# Substitutions in an antibody Fv against an Enterobacterales repressor

Target repressor: MYKEDAIKFFGSKSKLAAAANVSRPSVTRWGKIIPKLRAMELAALTNGALQYEAGLYAAQDNGGTEEELNHENQSSD

Starting Fv, heavy and light chains: VH: DVQLVESGGGLVQPGGSLRLSCTVSGISITDKFITWVRQAPGKGLEYIGYIYSPSNIYYADSVKGRFTISKDTSKNTVYLQMNSLRAEDTAVYYCARLLPSEFGFDLWGQGTLVTVSS VL: DIQMTQSPSTLSASVGDRVTITCQSSQNLGRNSLLSWYQQKPGKAPKLLIYWADELESGVPSRFSGSGSGTEFTLTISSLQPDDFATYYCAGVSPGLKFTFGQGTKLEIK

Backbone model:
């Protein structure tokens, strides 16, 4: 899930932060790709209108070097 | 400048079918959530569901399996196909736009009355 | 699915009164407080007043305000005007864009 697409969908960083149940500074710190957990929650909230694309997170699961992968709540426990 | 107009309401017998239209002007419906909300006479509002795309549609349990929502972007129109109609489906049917930025219905049509009576 | 319960079902008030209508959800709506308020007059479509529990829709008079979080939400009219006699609905949202309306509150002239 790309952060720019989610910002357009909700209308602002503040609305995206509220929808994802995080602070606005947290959204600012995110890379180009929304954290896996938050992306899954946003996809569920929006009934897939914002898509969770597992392929964007495959590098993260493999310990990848994908620089667009998120730093907040990034660890899949 | 943006308007939603429902049409196709009328009298129908139980077990019958009816198709409602929601024609939108002033914006394209291609990337829009269009919803159906109904109101039985003297009763409250009931959310029926929405269409975003052919693969992204929701139906409330009260109508699932009997009602179908579809979108024709070339006519800028959303349809509500109602089958196996019951007396309980008697209502004014509104179409409304859902804004994701508000999680709210910011624009409504005037409604169209459906009466299911023998 | 969530259930939304409004109270009171009917409220009688006079012009100039401060009125409060309550909406309770069967489940916590979380920090995003995805709750909206609508006004409906007889023979008319509903009109959005408040979204995100406390955000005023454009063009809505400032005497309307919303508050609350979690399971309890309120709509307040600070000084009732003649135009405000109507039925009011809350709507809550659960995951999957599943909206549920409250049963409504009829605000009548006393």
């Amino acid at each position: 899930m790309y952060k720019e697409d989610a910002i357009k969908f909700f209308g602002s960083k503040s609305k995206l932060a509220a929808a994802a149940n995080v602070s606005r500074p947290s959204v600012t710190r995110w890379g180009k790709i929304i954290p896996k957990l938050r992306a899954m929650e946003l996809a569920a909230l929006t009934n897939g209108a914002l898509q969770y694309e597992a392929g964007l997170y495959a590098a993260q699961d493999n310990g990848g070097t994908e620089e667009e992968l998120n730093h907040e709540n990034q660890s899949s426990d | 400048d943006v308007q939603l107009v429902e049409s196709g309401g009328g009298l129908v017998q139980p077990g019958g079918s009816l198709r409602l239209s929601c024609t939108v002007s002033g914006i394209s419906i291609t990337d829009k959530f269009i919803t159906w909300v109904r109101q039985a006479p003297g009763k409250g509002l009931e959310y029926i569901g929405y269409i975003y795309s052919p693969s992204n549609i929701y139906y409330a349990d009260s109508v699932k399996g009997r009602f179908t929502i579809s979108k024709d972007t070339s006519k800028n129109t959303v349809y509500l196909q109602m089958n196996s109609l019951r007396a309980e489906d008697t209502a004014v049917y509104y179409c409304a736009r859902l804004l994701p930025s508000e999680f709210g219905f910011d624009l409504w049509g005037q409604g169209t009355l459906v009466t299911v009576s023998s | 699915d969530i259930q939304m319960t409004q109270s009171p079902s009917t409220l009688s008030a006079s012009v100039g009164d401060r009125v409060t209508i309550t909406c309770q959800s069967s489940q916590n709506l979380g920090r995003n407080s995805l709750l909206s308020w609508y006004q409906q007059k007889p023979g008319k479509a509903p009109k959005l007043l408040i979204y995100w529990a406390d955000e005023l829709e454009s063009g809505v008079p400032s005497r309307f305000s919303g508050s609350g979080s979690g399971t309890e939400f309120t709509l307040t009219i600070s000084s009732l005007q003649p135009d405000d006699f109507a039925t009011y609905y809350c709507a809550g949202v659960s995951p999957g864009l599943k909206f549920t309306f409250g049963q409504g509150t009829k605000l009548e002239i006393k």

The site combines helical target residues (F9, F10, K15, A18, A19, A44 to T46) with loop residues (N21, N47 to A49). At the start, the heavy chain covers target F9, F10, N47 and A49, the light chain reaches from target K15 to N21, and both meet target L45. Numbering is sequential along each chain. However plausible they seem, all structures and binding effects here are computed, not measured.

1. Q: What does heavy Y58F/P100L/S101T do to the starting design? A: It is predicted to impair binding. In CDR-H3, heavy P100 originally rests against target F9 and heavy S101 skims the surface nearby, while heavy Y58 has no stable contact. The mutant cannot be placed reliably, so its new contacts are unknown.

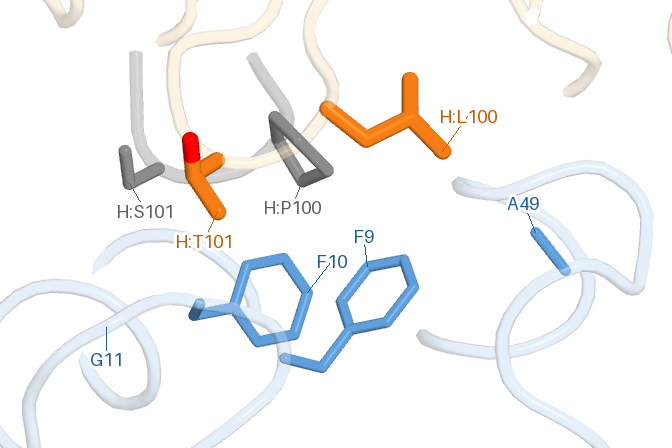
Heavy S101T/P100L near target F9, F10, G11 and A49, with old side chains gray, new ones orange and target residues blue. Throughout, dashed lines are the polar contacts of just the one model drawn; the discussion ignores those that don't recur across predictions.

2. Q: How does heavy Y52T/P100T with light R31K fare? A: Predicted binding is about unchanged. Heavy T100 keeps the contact with target F9 and adds a hydrogen bond to its backbone. However, heavy T52 loses target A49, and light K31 only grazes target N21. Gains and losses may cancel, and the starting design remains the running best.

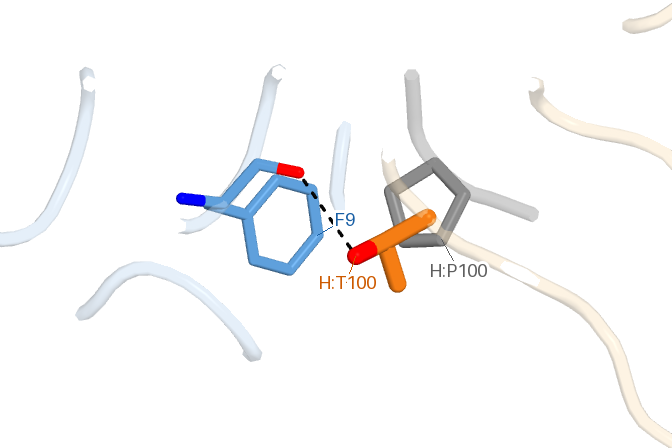
Heavy P100T beside target F9.

3. Q: What about heavy N56V alone, in CDR-H2? A: This mutant is predicted to bind more tightly and becomes the running best. The asparagine's hydrogen bond to the target N47 backbone gives way to valine packing against target N47 and A49. Heavy F103 also gains target A19. A compact nonpolar group probably suits this loop better than an amide that must shed water to bind.

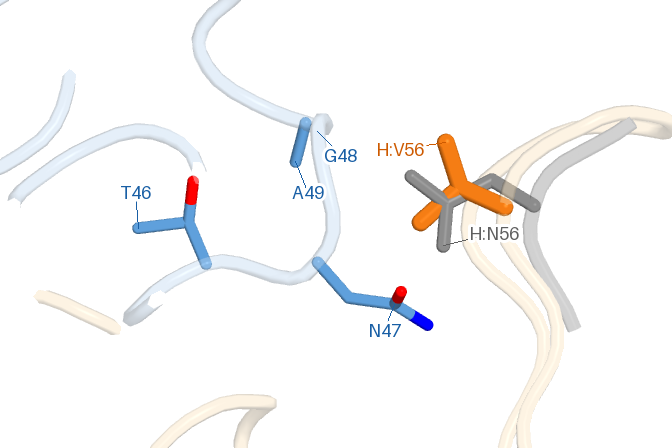
Heavy N56V with target T46, N47, G48 and A49.

4. Q: What follows from heavy S101Y/F103M with light Y51D? A: The mutant is expected to be a much weaker binder. Heavy Y101 settles against target F10, but heavy M103 keeps just a trace of the phenylalanine's contact with target F10, A19 and L45. Light D51, in the framework, loses a faint touch on target K15, and light W52 loses target A19. No single cause is isolated.

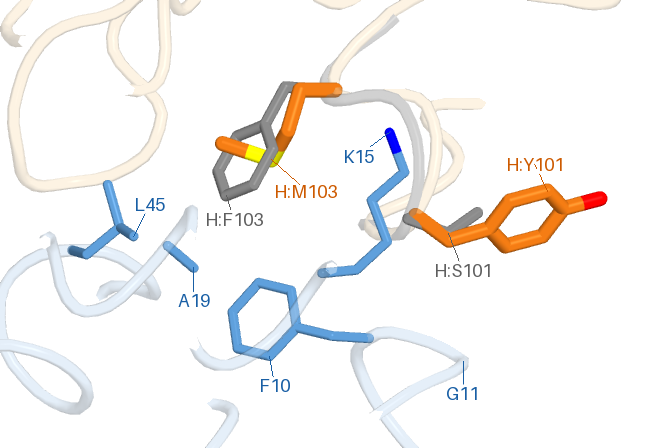
Heavy S101Y/F103M near target F10, K15, A19 and L45.

5. Q: And heavy P100F/S101G with light Y51I? A: These substitutions are predicted to impair binding severely. Heavy F100 reaches target F10 as well as F9, and heavy E102 gains a salt bridge to target K15. Light I51 leaves target K15, and light W52 again loses target A19. The contacts do not readily explain so large a drop, though trading proline and serine for freer residues may loosen CDR-H3.

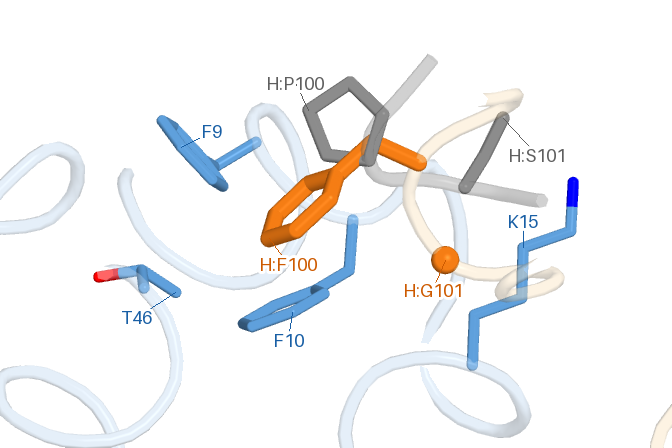
Heavy P100F/S101G near target F9, F10, K15 and T46.

6. Q: What happens with heavy Y50R/P100G and light G96Q? A: The mutant is predicted to bind far more weakly. In the running best, heavy Y50 hydrogen bonds to target N47, heavy P100 meets target F9, and light G96 forms backbone hydrogen bonds with target A44 and L45. With all three changed, no dependable binding position emerges.

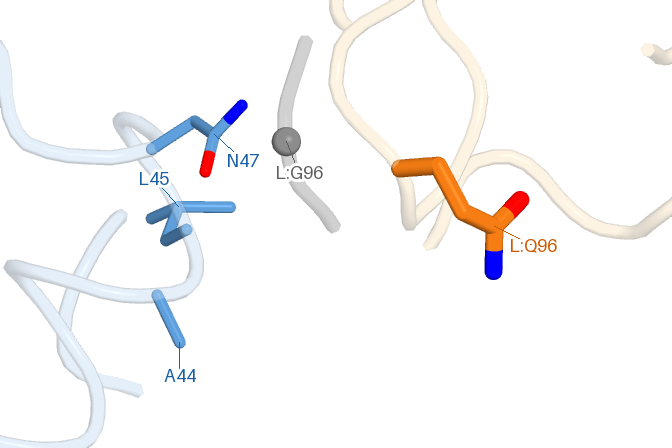
Light G96Q beside target A44, L45 and N47.

7. Q: Does heavy D31G, in CDR-H1, make a difference? A: It is predicted to leave binding essentially as it is. Neither aspartate nor glycine holds a contact with the target, so this charge seems dispensable. The substitution is not kept.

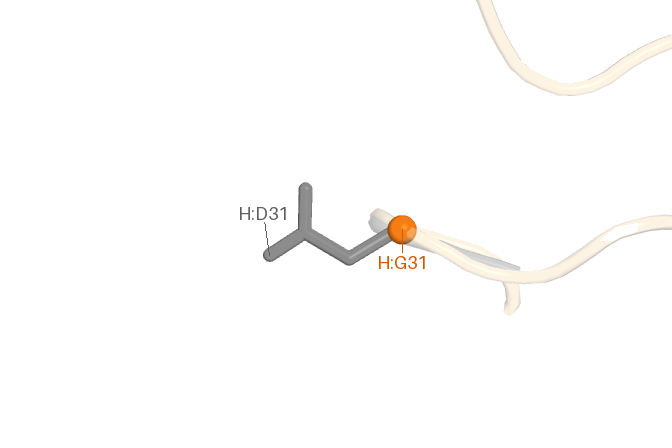
Heavy D31G, with no target residue close enough to draw.

8. Q: How does heavy S101N with light R31K/L97N compare? A: It is expected to be a far weaker binder, and its placement is uncertain. Light L97 normally lies against target T46 and bonds to the target L45 backbone, a spot that a polar amide may suit poorly. Light R31K appeared in a neutral mutant, so suspicion leans toward light L97N or heavy S101N.

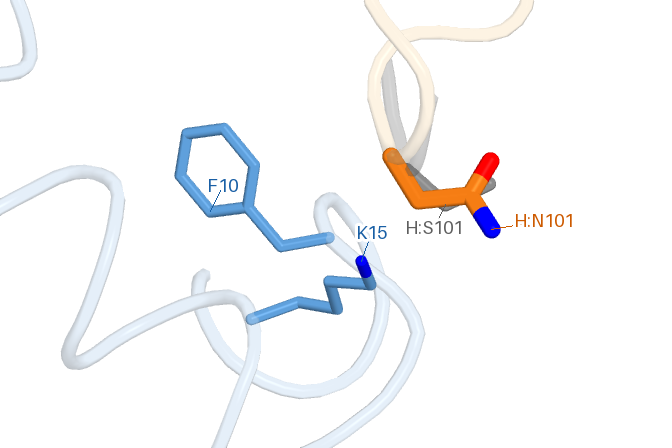
Heavy S101N near target F10 and K15.

9. Q: What comes of heavy S53T/F103L with light G96P? A: The combination is predicted to improve binding and is carried forward. In CDR-L3, light P96 gives up glycine's backbone hydrogen bonds and nestles against target N47, while light P95 and L97 gain packing with target L45. Heavy L103 merely brushes target F10, so the phenylalanine's broad contact is not essential. Heavy position 53 stays clear of the target. Proline may stiffen the light loop in a useful shape, but its contribution is not isolated.

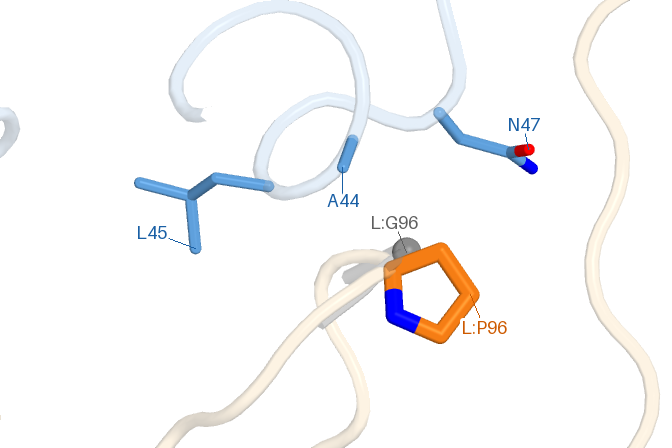
Light G96P beside target A44, L45 and N47.

10. Q: What is the effect of heavy Y50D/S101A with light L97F? A: Binding is predicted to be greatly impaired, with no trustworthy arrangement of the complex. Aspartate may be too short to replace heavy Y50's hydrogen bond to target N47. Phenylalanine may also fit badly where light L97 sits against target L45 and T46.

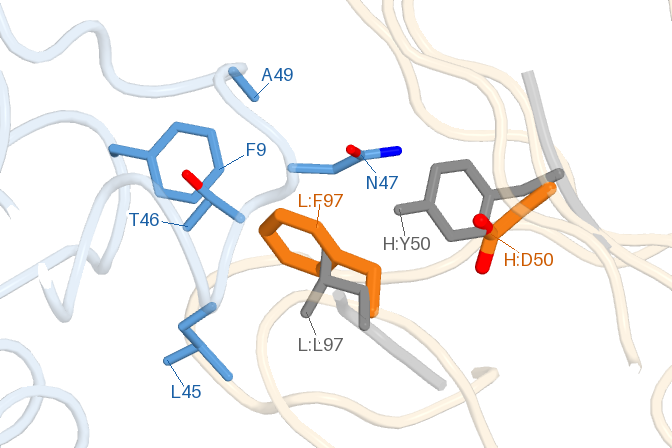
Light L97F and heavy Y50D, laid onto the earlier design's pose, near target F9, L45, T46, N47 and A49.

11. Q: What about heavy E102S with light S33G/L34R? A: This mutant is expected to be a stronger binder and takes over as the running best. None of the three replaced residues has a stable target contact by this stage, and afterward only light R34, in CDR-L1, grazes target L45. Contacts do not explain the gain, which could involve loop shape or the shift toward positive charge.

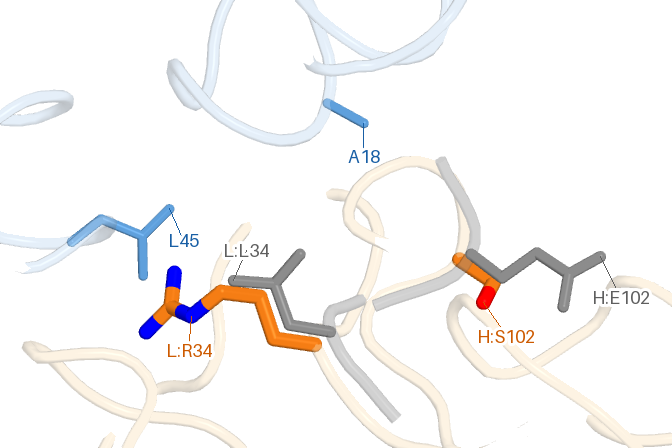
Light L34R and heavy E102S near target A18 and L45.

12. Q: How does heavy I57M, in CDR-H2, fare? A: No real change in binding is predicted, and isoleucine stays. Both residues hydrogen bond to target N47 through their own backbone, which probably explains why the side chain matters little.

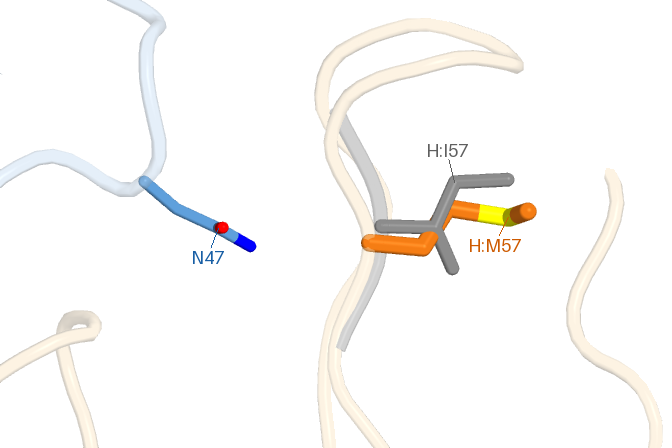
Heavy I57M beside target N47.

13. Q: What does heavy P100H with light S94G/L97I do? A: The mutant is predicted to bind more weakly. Heavy H100 adds a hydrogen bond to the target F9 backbone but loses target F10. Light I97 keeps its backbone bond to target L45 but no longer packs against that residue, and heavy V56 loses target A49. Light position 94 remains marginal. The lost nonpolar contacts may outweigh the new bond.

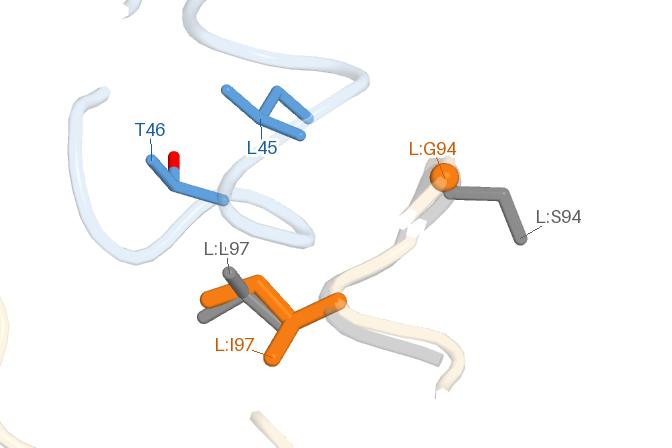
Light L97I/S94G near target L45 and T46.

14. Q: And heavy V56F on its own? A: It is predicted to impair binding sharply. The ring touches target G48 in addition to N47 and A49, but heavy I57 loses its backbone hydrogen bond to target N47. Phenylalanine probably holds the two loops apart where valine lets them meet.

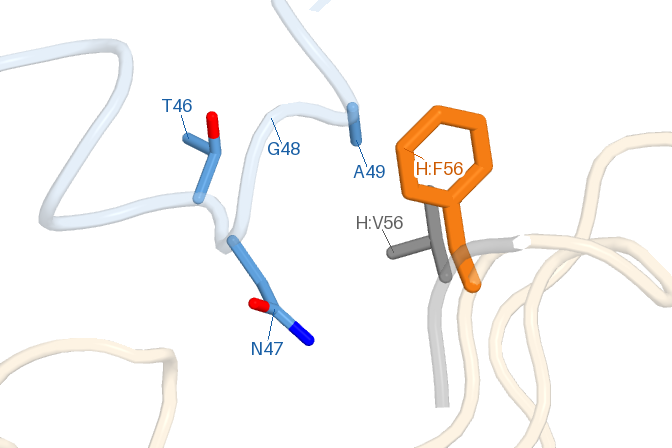
Heavy V56F with target T46, N47, G48 and A49.

15. Q: What follows from heavy F33W/I57V/P100G? A: The mutant is expected to be a much weaker binder. Heavy W33 extends from target F9 to A49, and heavy V57 keeps the backbone bond to target N47. Heavy G100, lacking proline's ring, scarcely reaches target F9 and F10. That loss is a plausible cause, though tryptophan's bulk could contribute.

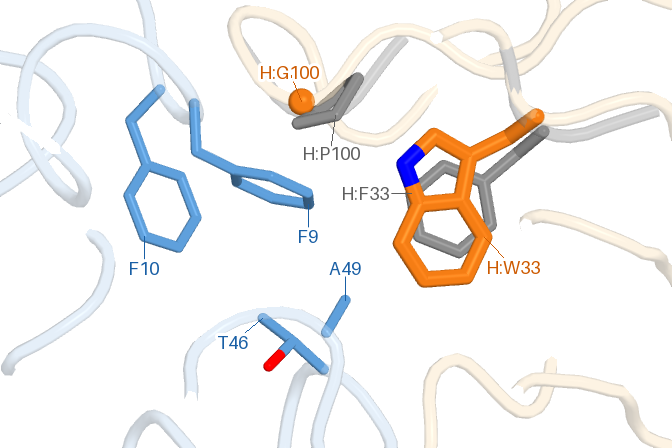
Heavy F33W/P100G near target F9, F10, T46 and A49.

16. Q: How does heavy Y50M/I57T with light Y51F compare? A: It is predicted to bind more weakly. Heavy M50 lacks tyrosine's hydroxyl and loses the hydrogen bond to target N47. Heavy V56 also slips from target A49, and light L97 packs less well with target L45. Heavy T57 and light F51 preserve their predecessors' contacts, making heavy Y50M the likeliest cause.

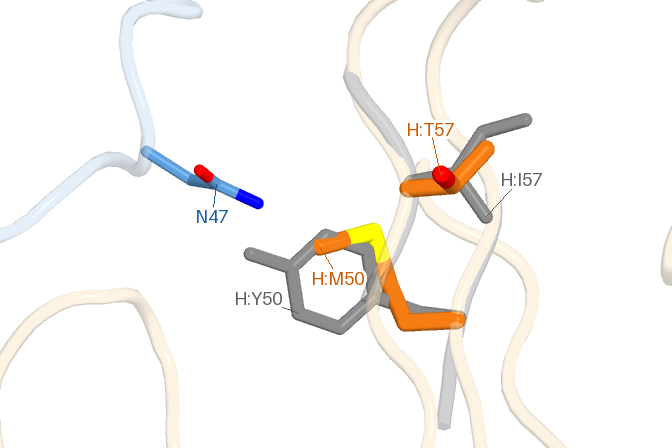
Heavy I57T/Y50M beside target N47.

The best design overall is mutant 11, which carries heavy S53T/N56V/E102S/F103L and light S33G/L34R/G96P. It is predicted to bind far more tightly than the start, with a confidently modelled interface.

Final sequences: VH: DVQLVESGGGLVQPGGSLRLSCTVSGISITDKFITWVRQAPGKGLEYIGYIYTPSVIYYADSVKGRFTISKDTSKNTVYLQMNSLRAEDTAVYYCARLLPSSLGFDLWGQGTLVTVSS VL: DIQMTQSPSTLSASVGDRVTITCQSSQNLGRNGRLSWYQQKPGKAPKLLIYWADELESGVPSRFSGSGSGTEFTLTISSLQPDDFATYYCAGVSPPLKFTFGQGTKLEIK

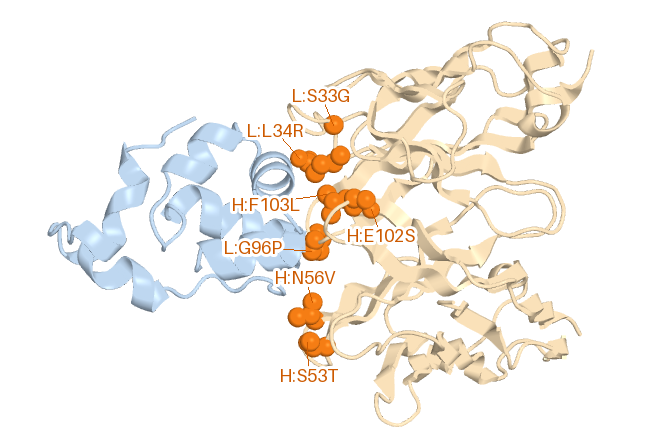
The whole final complex, with the target pale blue, the binder pale orange and side chains that differ from the start as orange spheres.

What does this target want? Around target N47 and A49, the predictions favor a close fit: a hydrogen bonding tyrosine at heavy 50, a compact nonpolar valine at heavy 56 and an undisturbed backbone at heavy 57, with heavy Y52 alongside. They favor the rings of heavy F33 against target F9 and heavy P100 against target F9 and F10. Along target L45 to N47, they favor light P95, P96 and L97, which combine nonpolar packing with a backbone hydrogen bond. Light W52 covers target K15, A18 and A19, light E55 pairs with target K15, and light R31 and N32 meet target N21 and A18, although of these only light R31 is varied.

The clearest thing to avoid is a bulky ring at heavy 56. Every mutant that replaces heavy Y50, heavy S101, light Y51 or light L97 is also predicted to bind more weakly, though always with other substitutions present. In these predictions, extra contacts alone are no guarantee of tighter binding.